# Antibody Fv variants against DNA polymerase pol4

The target was the type-X family DNA polymerase pol4 of *Schizosaccharomyces pombe*.

Target sequence: MKILASSTNYVLHNRLSNSQYEDARSKIVNFGGEFTNDAAKADYIFVNYSQINRVRRELRTIGTPLETCVSCKLIVKIDWLNEPKESLTPGNPYVIWH

Starting Fv, numbered sequentially along each chain: VH: QVQLQQWGAGLLKPSETLSLTCAVYGGSFSNYYWSWIRQPPGKGLEWIGEIDHSGLIYYNPSLKSRVTISVETSKNQFSLKLSSVTAADTAVYYCARLDYFWDYFDYWGRGTLVTVSS VL: DIEMTQSPDSLAVSLGERATINCRSSQSVLYSADNKNFLAWYQQNPGQPPKLLIYWASTRESGVPDRFSGSGSGTDFTLTISSLQAEDVAVYYCQQYYSTPLTFGQGTKVEIK

In silico complex, binder last:
Amino acid sequence: MKILASSTNYVLHNRLSNSQYEDARSKIVNFGGEFTNDAAKADYIFVNYSQINRVRRELRTIGTPLETCVSCKLIVKIDWLNEPKESLTPGNPYVIWH
Amino acid sequence: QVQLQQWGAGLLKPSETLSLTCAVYGGSFSNYYWSWIRQPPGKGLEWIGEIDHSGLIYYNPSLKSRVTISVETSKNQFSLKLSSVTAADTAVYYCARLDYFWDYFDYWGRGTLVTVSS
Amino acid sequence: DIEMTQSPDSLAVSLGERATINCRSSQSVLYSADNKNFLAWYQQNPGQPPKLLIYWASTRESGVPDRFSGSGSGTDFTLTISSLQAEDVAVYYCQQYYSTPLTFGQGTKVEIK
């Protein structure tokens, strides 16, 4: 079973180049995850931020404040996609919110 | 206790590059986000962008094509460059620190008036 | 973008009298999940850097005198100086931090009448 199987995933474009963004999308698919353009529907949100309140700010900016993401389980630093050695759990070092 | 000291040229001709530097004293540099903010005469303040100690940036989309913010972490300094200036870029420019958690500014520099001549 | 509009642009108030500064946002800055208004106020005395006075619309920053108070919710906010002192001569700014870009009012200059 692939490490992102049965997950719906969103990538916050902020602080990513277009090539970094597309690379992240490709990795999600290669790991068995589905991609969504709607953060409110995602199980996992991948971000290039280390502080949750900056992410919350950007989610408010795009009209999907974190409170409206009923399915969101984890907000994860994007670098996890480069070497996903450990499953995404609340204790994972790349998780900044759960 | 934290002090932000800023400097740079205050008079520019059109098409030149605005260049300002801000030095941080009396506090942690690496734990915070740092910003540049400007105010044209008689108008509201405009947030230009933010940077952290590792060089990760986010620019106000209104200025993104002309703005470069950079950091010199070993000196506790960050800088602003704004290319291809016009009279519309005449403003007081401030450096400021974002609060550790939230997006309001707890320490500010004194401001530098930059005037772009005609 | 959330536009911030202050009124008045300038204000003259006698020593010891009440000064009232208004700030209006073009969209609500109330985050209903936290029941918090993402609004701050700053003071800039002549020749000095801006200084944070109030955050969360009504919470005074440490060291800010009790005569400064903030109120309002959603789109309409007020900074009140209950008894104006000479050192309160300054330009005052409101700022929203609900969304990016972070946006500020144009400032209100307060002077002694």
């Amino acid at each position: 079973m692939k490490i992102l199987a049965s997950s719906t995933n969103y990538v916050l474009h902020n602080r990513l180049s277009n090539s970094q963004y597309e690379d992240a999308r490709s990795k999600i698919v290669n790991f068995g995850g589905e991609f969504t353009n709607d953060a409110a529907k995602a199980d996992y949100i991948f971000v290039n931020y280390s502080q949750i309140n900056r992410v919350r700010r950007e989610l408010r900016t795009i009209g999907t404040p974190l409170e409206t993401c009923v399915s969101c389980k984890l907000i994860v630093k994007i670098d996890w996609l480069n070497e996903p050695k450990e499953s995404l759990t609340p204790g994972n070092p790349y998780v900044i919110w759960h | 206790q934290v002090q932000l000291q800023q400097w740079g040229a205050g008079l520019l001709k059109p098409s030149e590059t605005l260049s300002l530097t801000c030095a941080v004293y009396g506090g942690s540099f690496s734990n915070y986000y740092w910003s540049w903010i400007r105010q044209p005469p008689g108008k509201g303040l405009e947030w230009i962008g933010e940077i952290d100690h590792s060089g990760l940036i986010y620019y106000n989309p209104s200025l993104k094509s002309r703005v470069t913010i950079s950091v010199e972490t070993s000196k506790n300094q960050f800088s602003l460059k704004l290319s291809s200036v016009t009279a519309a870029d005449t403003a007081v420019y401030y450096c400021a620190r974002l609060d550790y958690f939230w997006d309001y500014f707890d320490y500010w520099g004194r401001g530098t008036l930059v005037t772009v001549s005609s | 973008d959330i536009e911030m509009t202050q009124s008045p642009d300038s204000l003259a108030v006698s020593l010891g009298e009440r000064a009232t500064i208004n700030c209006r946002s073009s969209q609500s800055v109330l985050y209903s999940a936290d029941n918090k208004n993402f609004l701050a106020w700053y003071q800039q005395n002549p020749g000095q850097p801006p200084k944070l006075l109030i955050y969360w619309a009504s919470t005074r920053e440490s060291g800010v005198p009790d005569r400064f108070s903030g109120s309002g919710s959603g789109t309409d906010f007020t900074l009140t100086i209950s008894s104006l002192q000479a050192e309160d001569v300054a330009v005052y700014y409101c700022q929203q931090y609900y969304s990016t870009p972070l946006t500020f009012g144009q400032g209100t200059k307060v002077e002694i009448k």

All structures and binding outcomes described here were predicted by computation, and none came from an assay.

## Round 1: VH I to N at position 57

Changing I to N at VH position 57, in CDR-H2, was predicted to be very helpful and gave the current lead. Both side chains only grazed target R15. Elsewhere, VH W102 gained a backbone hydrogen bond to target R54, and VH L56 lost one to target R15. These contacts did not explain so large a gain.

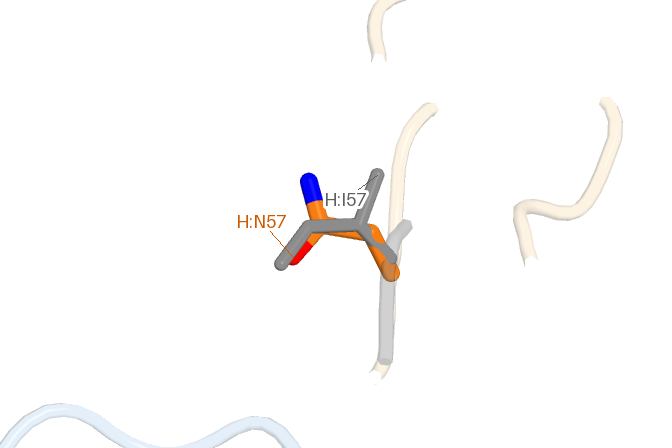
VH I to N at position 57, with the old side chain gray and the new one orange; target residues, blue in other close-ups, were too distant to draw. In every panel, a dashed line is a polar contact in that particular model; the text goes by what most predictions agree on, which may be fewer bonds.

## Round 2: VL S to V at position 99 and T to N at position 100

Two CDR-L3 changes, S to V at position 99 and T to N at position 100, came out far behind in the prediction and were dropped. VL V99 added packing against target R60. VL N100 kept a hydrogen bond to target E58 and gained one to R57, but lacked threonine's packing on E58 and side-chain hydrogen bond to T61. Threonine may have fitted this helical surface better, although neither change was tested alone.

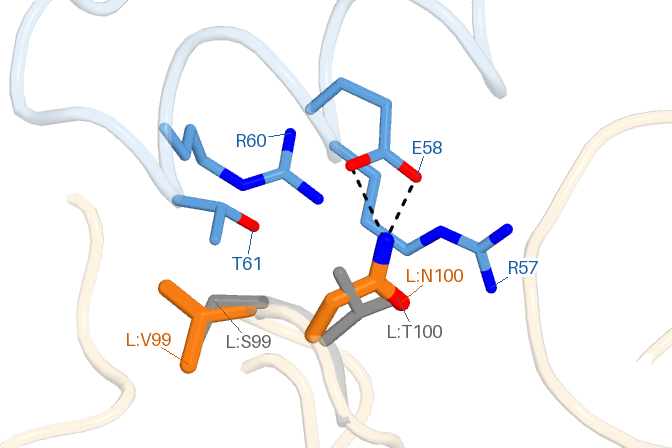
VL S to V at position 99 and T to N at position 100, with target R57, E58, R60 and T61.

## Round 3: VH Y to N at position 33 and L to W at position 56

The calculation strongly disfavored Y to N at VH position 33 combined with L to W at position 56. In the current lead, Y33 of CDR-H1 rested against target R54, and L56 of CDR-H2 against target R15 and N48. The variant could not be placed reliably on the target. Lost aromatic packing or crowding by tryptophan could have been responsible.

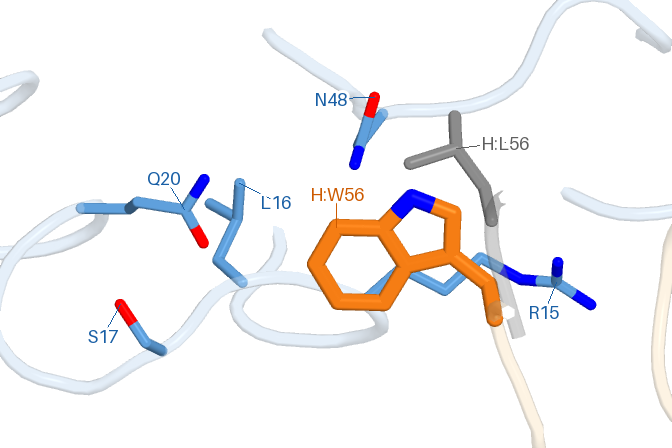
VH L to W at position 56, with target R15, L16, S17, Q20 and N48.

## Round 4: VH F to S at position 101 and VL S to N at position 99

Pairing F to S at VH position 101 with S to N at VL position 99 ranked far lower than the current lead. VH F101, in CDR-H3, had made a backbone hydrogen bond to target R54, while VL S99 had lain against target T61. No dependable binding arrangement emerged, leaving the new contacts and each change's share of the loss unknown.

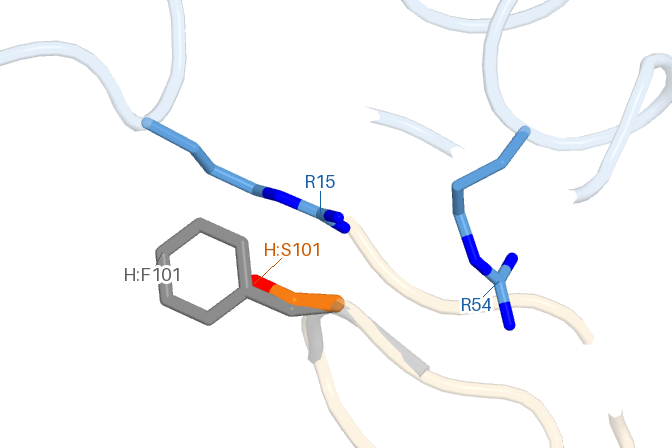
VH F to S at position 101 near target R15 and R54, with the old binder superimposed on the new pose.

## Round 5: VL F to Y at position 38 and S to T at position 99

Together, F to Y at VL position 38 and S to T at position 99 came out slightly ahead in the prediction, and both were kept. Y38, in CDR-L1, had less contact with target R60 than phenylalanine did. VL T99, however, reached R60 as well as target T61, plausibly through its extra methyl group. At target R56, a hydrogen bond from VL Y31 replaced a salt bridge from VL D34. Such trade-offs may have kept the net effect small.

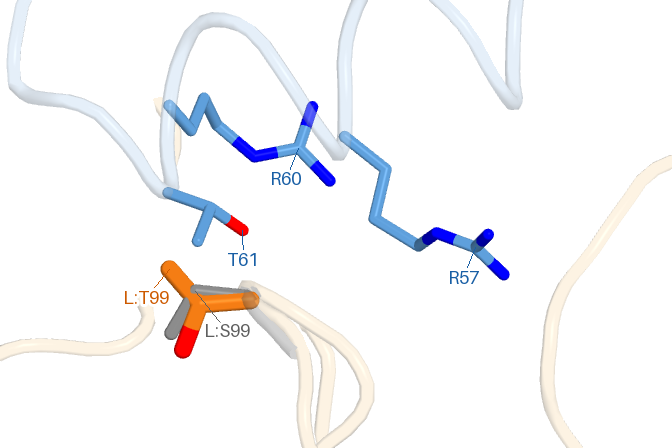
VL S to T at position 99, with target R57, R60 and T61.

## Round 6: VH L to D at position 98

The change of L to D at VH position 98, in CDR-H3, was predicted to be very harmful. Leucine had only brushed target R54 and R57, whereas aspartate formed a salt bridge with R54. Meanwhile, VH D99 lost its backbone hydrogen bond to R54, and VH Y33 lost its hydrogen bond and packing with target R15. The new charge pair apparently did not repay the disturbance around it.

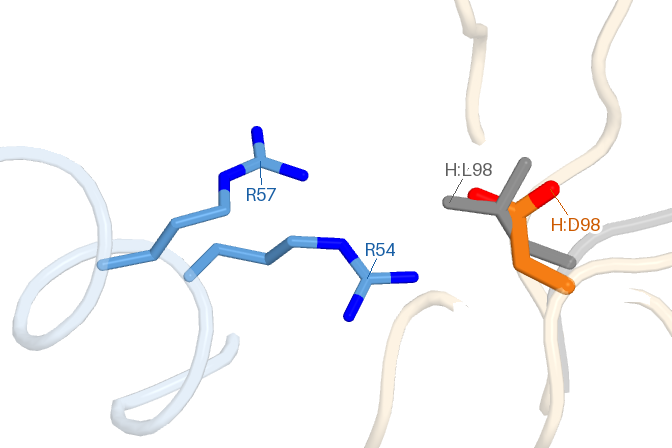
VH L to D at position 98, with target R54 and R57.

## Round 7: VH D to Q at position 99

With D to Q at VH position 99, the design ranked lower, and aspartate was retained. Both residues made a backbone hydrogen bond to target R54. At target R15, VH E50 gained a salt bridge and VH L56 lost its backbone hydrogen bond. Removing a negative charge near an arginine-rich surface may have been the cost.

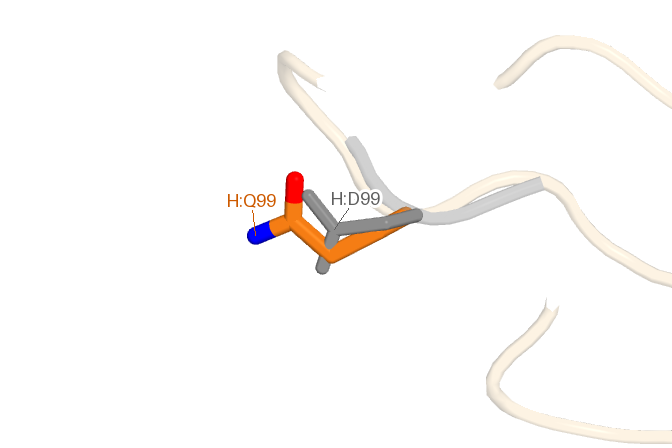
VH D to Q at position 99, with no target residue near enough to draw.

## Round 8: VH Y to S at position 58

The calculation slightly favored Y to S at VH position 58, and this variant became the current lead. The CDR-H2 tyrosine had skimmed target N14, R15, Y49 and E58, and serine stayed marginally in touch with R15 and Y49. VL T100 stopped packing against target E58. The ring seemed dispensable, but the contacts offered no clear reason for the gain.

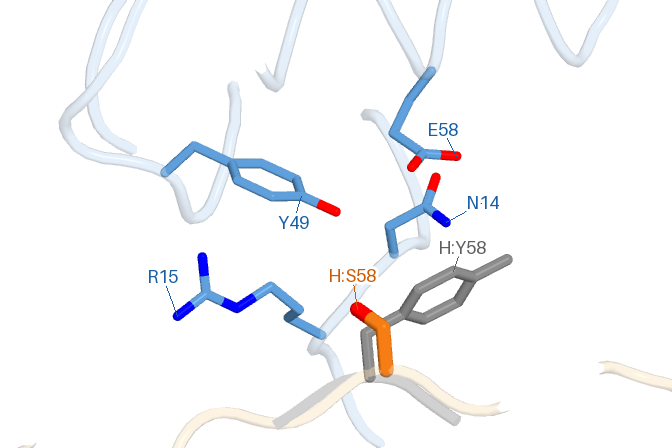
VH Y to S at position 58, with target N14, R15, Y49 and E58.

## Round 9: VL Y to N at position 31

Changing Y to N at VL position 31 came out behind in the prediction. This CDR-L1 tyrosine had hydrogen-bonded to target R56 and E67 and lain against R60 and E67. The variant adopted a different pose, in which asparagine met target N48 and D79. The ring and its hydroxyl had probably helped hold the original orientation.

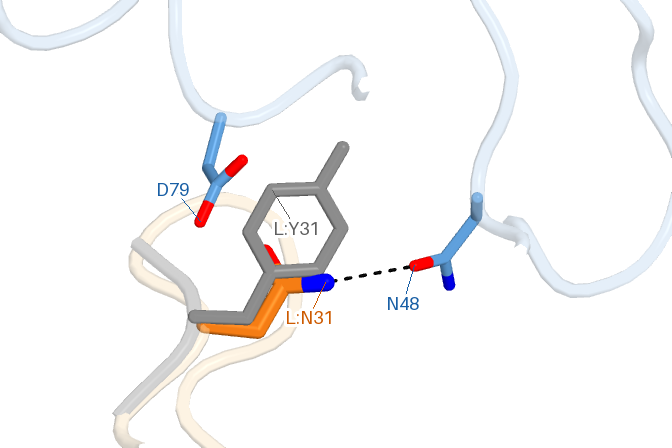
VL Y to N at position 31 near target N48 and D79, with the old binder superimposed on the new pose.

## Round 10: VH L to V at position 56

The change of L to V at VH position 56 was predicted to be harmful and was not kept. Valine preserved the backbone hydrogen bond and packing with target R15 but no longer packed against N48, and VH Y33 lost its hydrogen bond to R15. Valine branches next to the backbone, which may have suited this loop poorly.

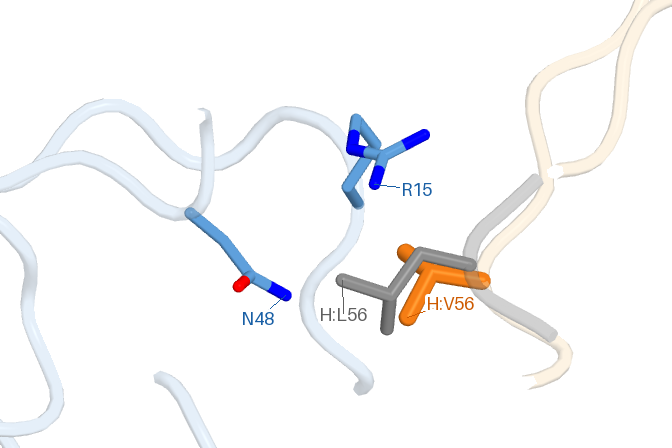
VH L to V at position 56, with target R15 and N48.

## Round 11: VH N to Q at position 57

The calculation disfavored N to Q at VH position 57. Like asparagine, glutamine made only glancing contact with target R15, and contacts gained elsewhere did not account for the decline. Since asparagine outranked both isoleucine and glutamine, its advantage may have lain in loop geometry rather than polarity alone.

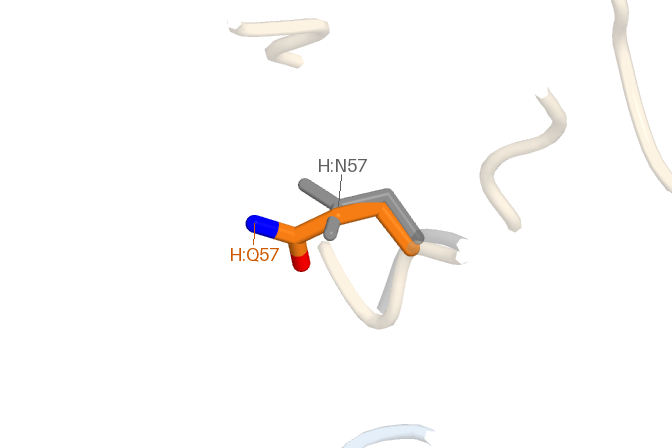
VH N to Q at position 57, with no target residue within drawing range.

## Round 12: VH L to A at position 56

With L to A at VH position 56, the design ranked higher and became the current lead. Alanine kept the backbone hydrogen bond and packing with target R15. As with valine, the packing on target N48 and the bond from VH Y33 to R15 disappeared, so those losses could not explain the opposite outcomes. Here VH Y33 gained packing against target Y49, and VL T100 regained it against target E58. The small side chain may have let these residues settle more closely.

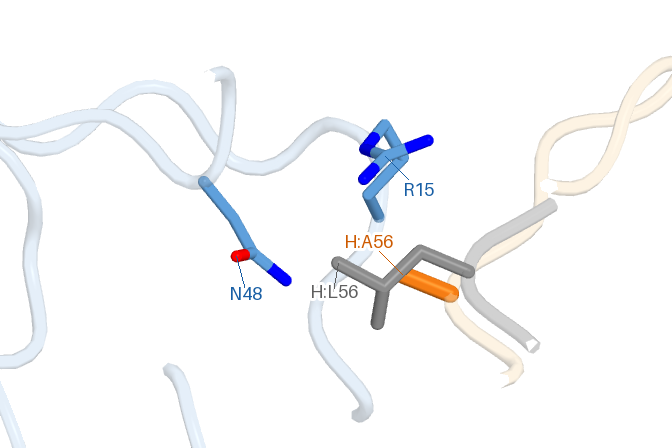
VH L to A at position 56, with target R15 and N48.

## Round 13: VH D to Q at position 103 and VL Y to D at position 98

Combining D to Q at VH position 103 with Y to D at VL position 98 was predicted to be very harmful. VH D103, in CDR-H3, had formed salt bridges with target R54 and R57. VL Y98, in CDR-L3, had held target R60 through packing and a backbone hydrogen bond. The variant yielded no trustworthy model of the complex, and either change could have removed an anchor.

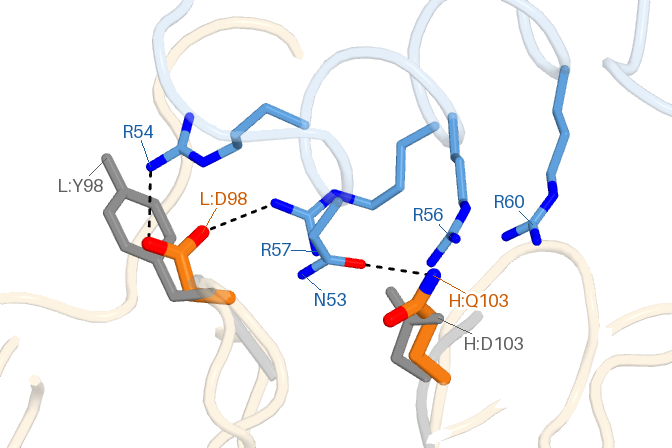
VH D to Q at position 103 and VL Y to D at position 98 near target N53, R54, R56, R57 and R60, with the old binder superimposed on the new pose.

## Round 14: VH W to K at position 102

Changing W to K at VH position 102, in CDR-H3, ranked far lower than the current lead. Tryptophan had packed against target N53 and made a backbone hydrogen bond to R54, while lysine scarcely reached either. The loss probably reflected both the missing ring and a positive charge placed near the target's arginines.

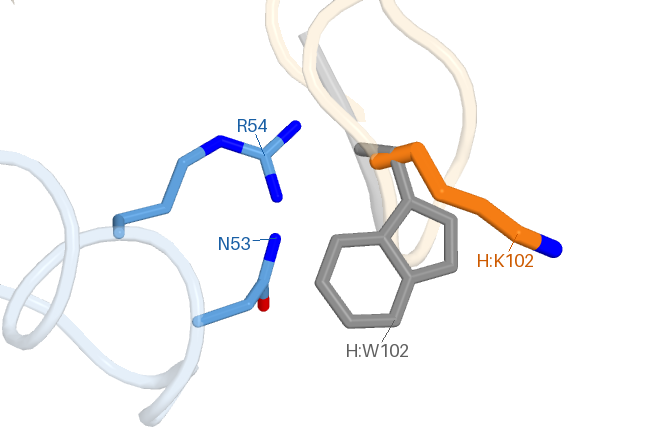
VH W to K at position 102, with target N53 and R54.

## Changes carried forward

The round 12 design ranked highest overall, far above the start, and its interface was predicted with confidence. It carried VH A56, N57 and S58 with VL Y38 and T99.

Final Fv: VH: QVQLQQWGAGLLKPSETLSLTCAVYGGSFSNYYWSWIRQPPGKGLEWIGEIDHSGANSYNPSLKSRVTISVETSKNQFSLKLSSVTAADTAVYYCARLDYFWDYFDYWGRGTLVTVSS VL: DIEMTQSPDSLAVSLGERATINCRSSQSVLYSADNKNYLAWYQQNPGQPPKLLIYWASTRESGVPDRFSGSGSGTDFTLTISSLQAEDVAVYYCQQYYTTPLTFGQGTKVEIK

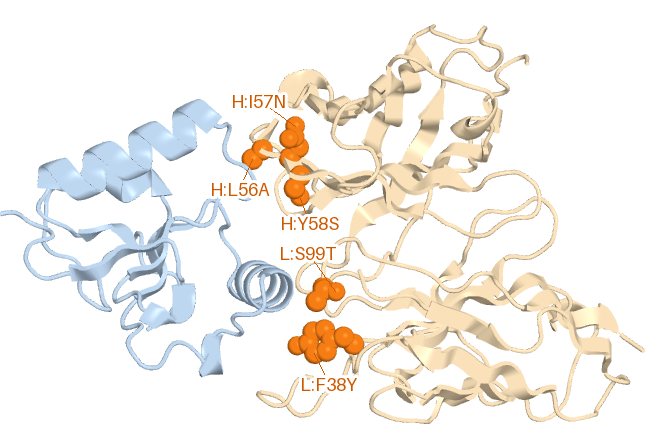
The final complex, with the target pale blue, the binder pale orange and side chains differing from the start as orange spheres.

The predictions favored a binder that met the target's arginines with acidic and aromatic side chains. VH E50, D52 and D103 supplied salt bridges to target R15, R54 and R57, and aspartate was preferred over glutamine at VH position 99. Aromatic packing came from VH Y33 and W102 and VL Y31 and Y98, although only W102 and Y31 were tested singly. VL T99 and T100 fitted the helix around target T61, while CDR-H2 did best with compact alanine, asparagine and serine at positions 56 to 58.

The calculation disfavored lysine at VH position 102, valine at 56, isoleucine or glutamine at 57, and asparagine at VL position 31. It also disfavored an extra acid at VH position 98, suggesting that a new salt bridge was not worth disrupting the contacts around it.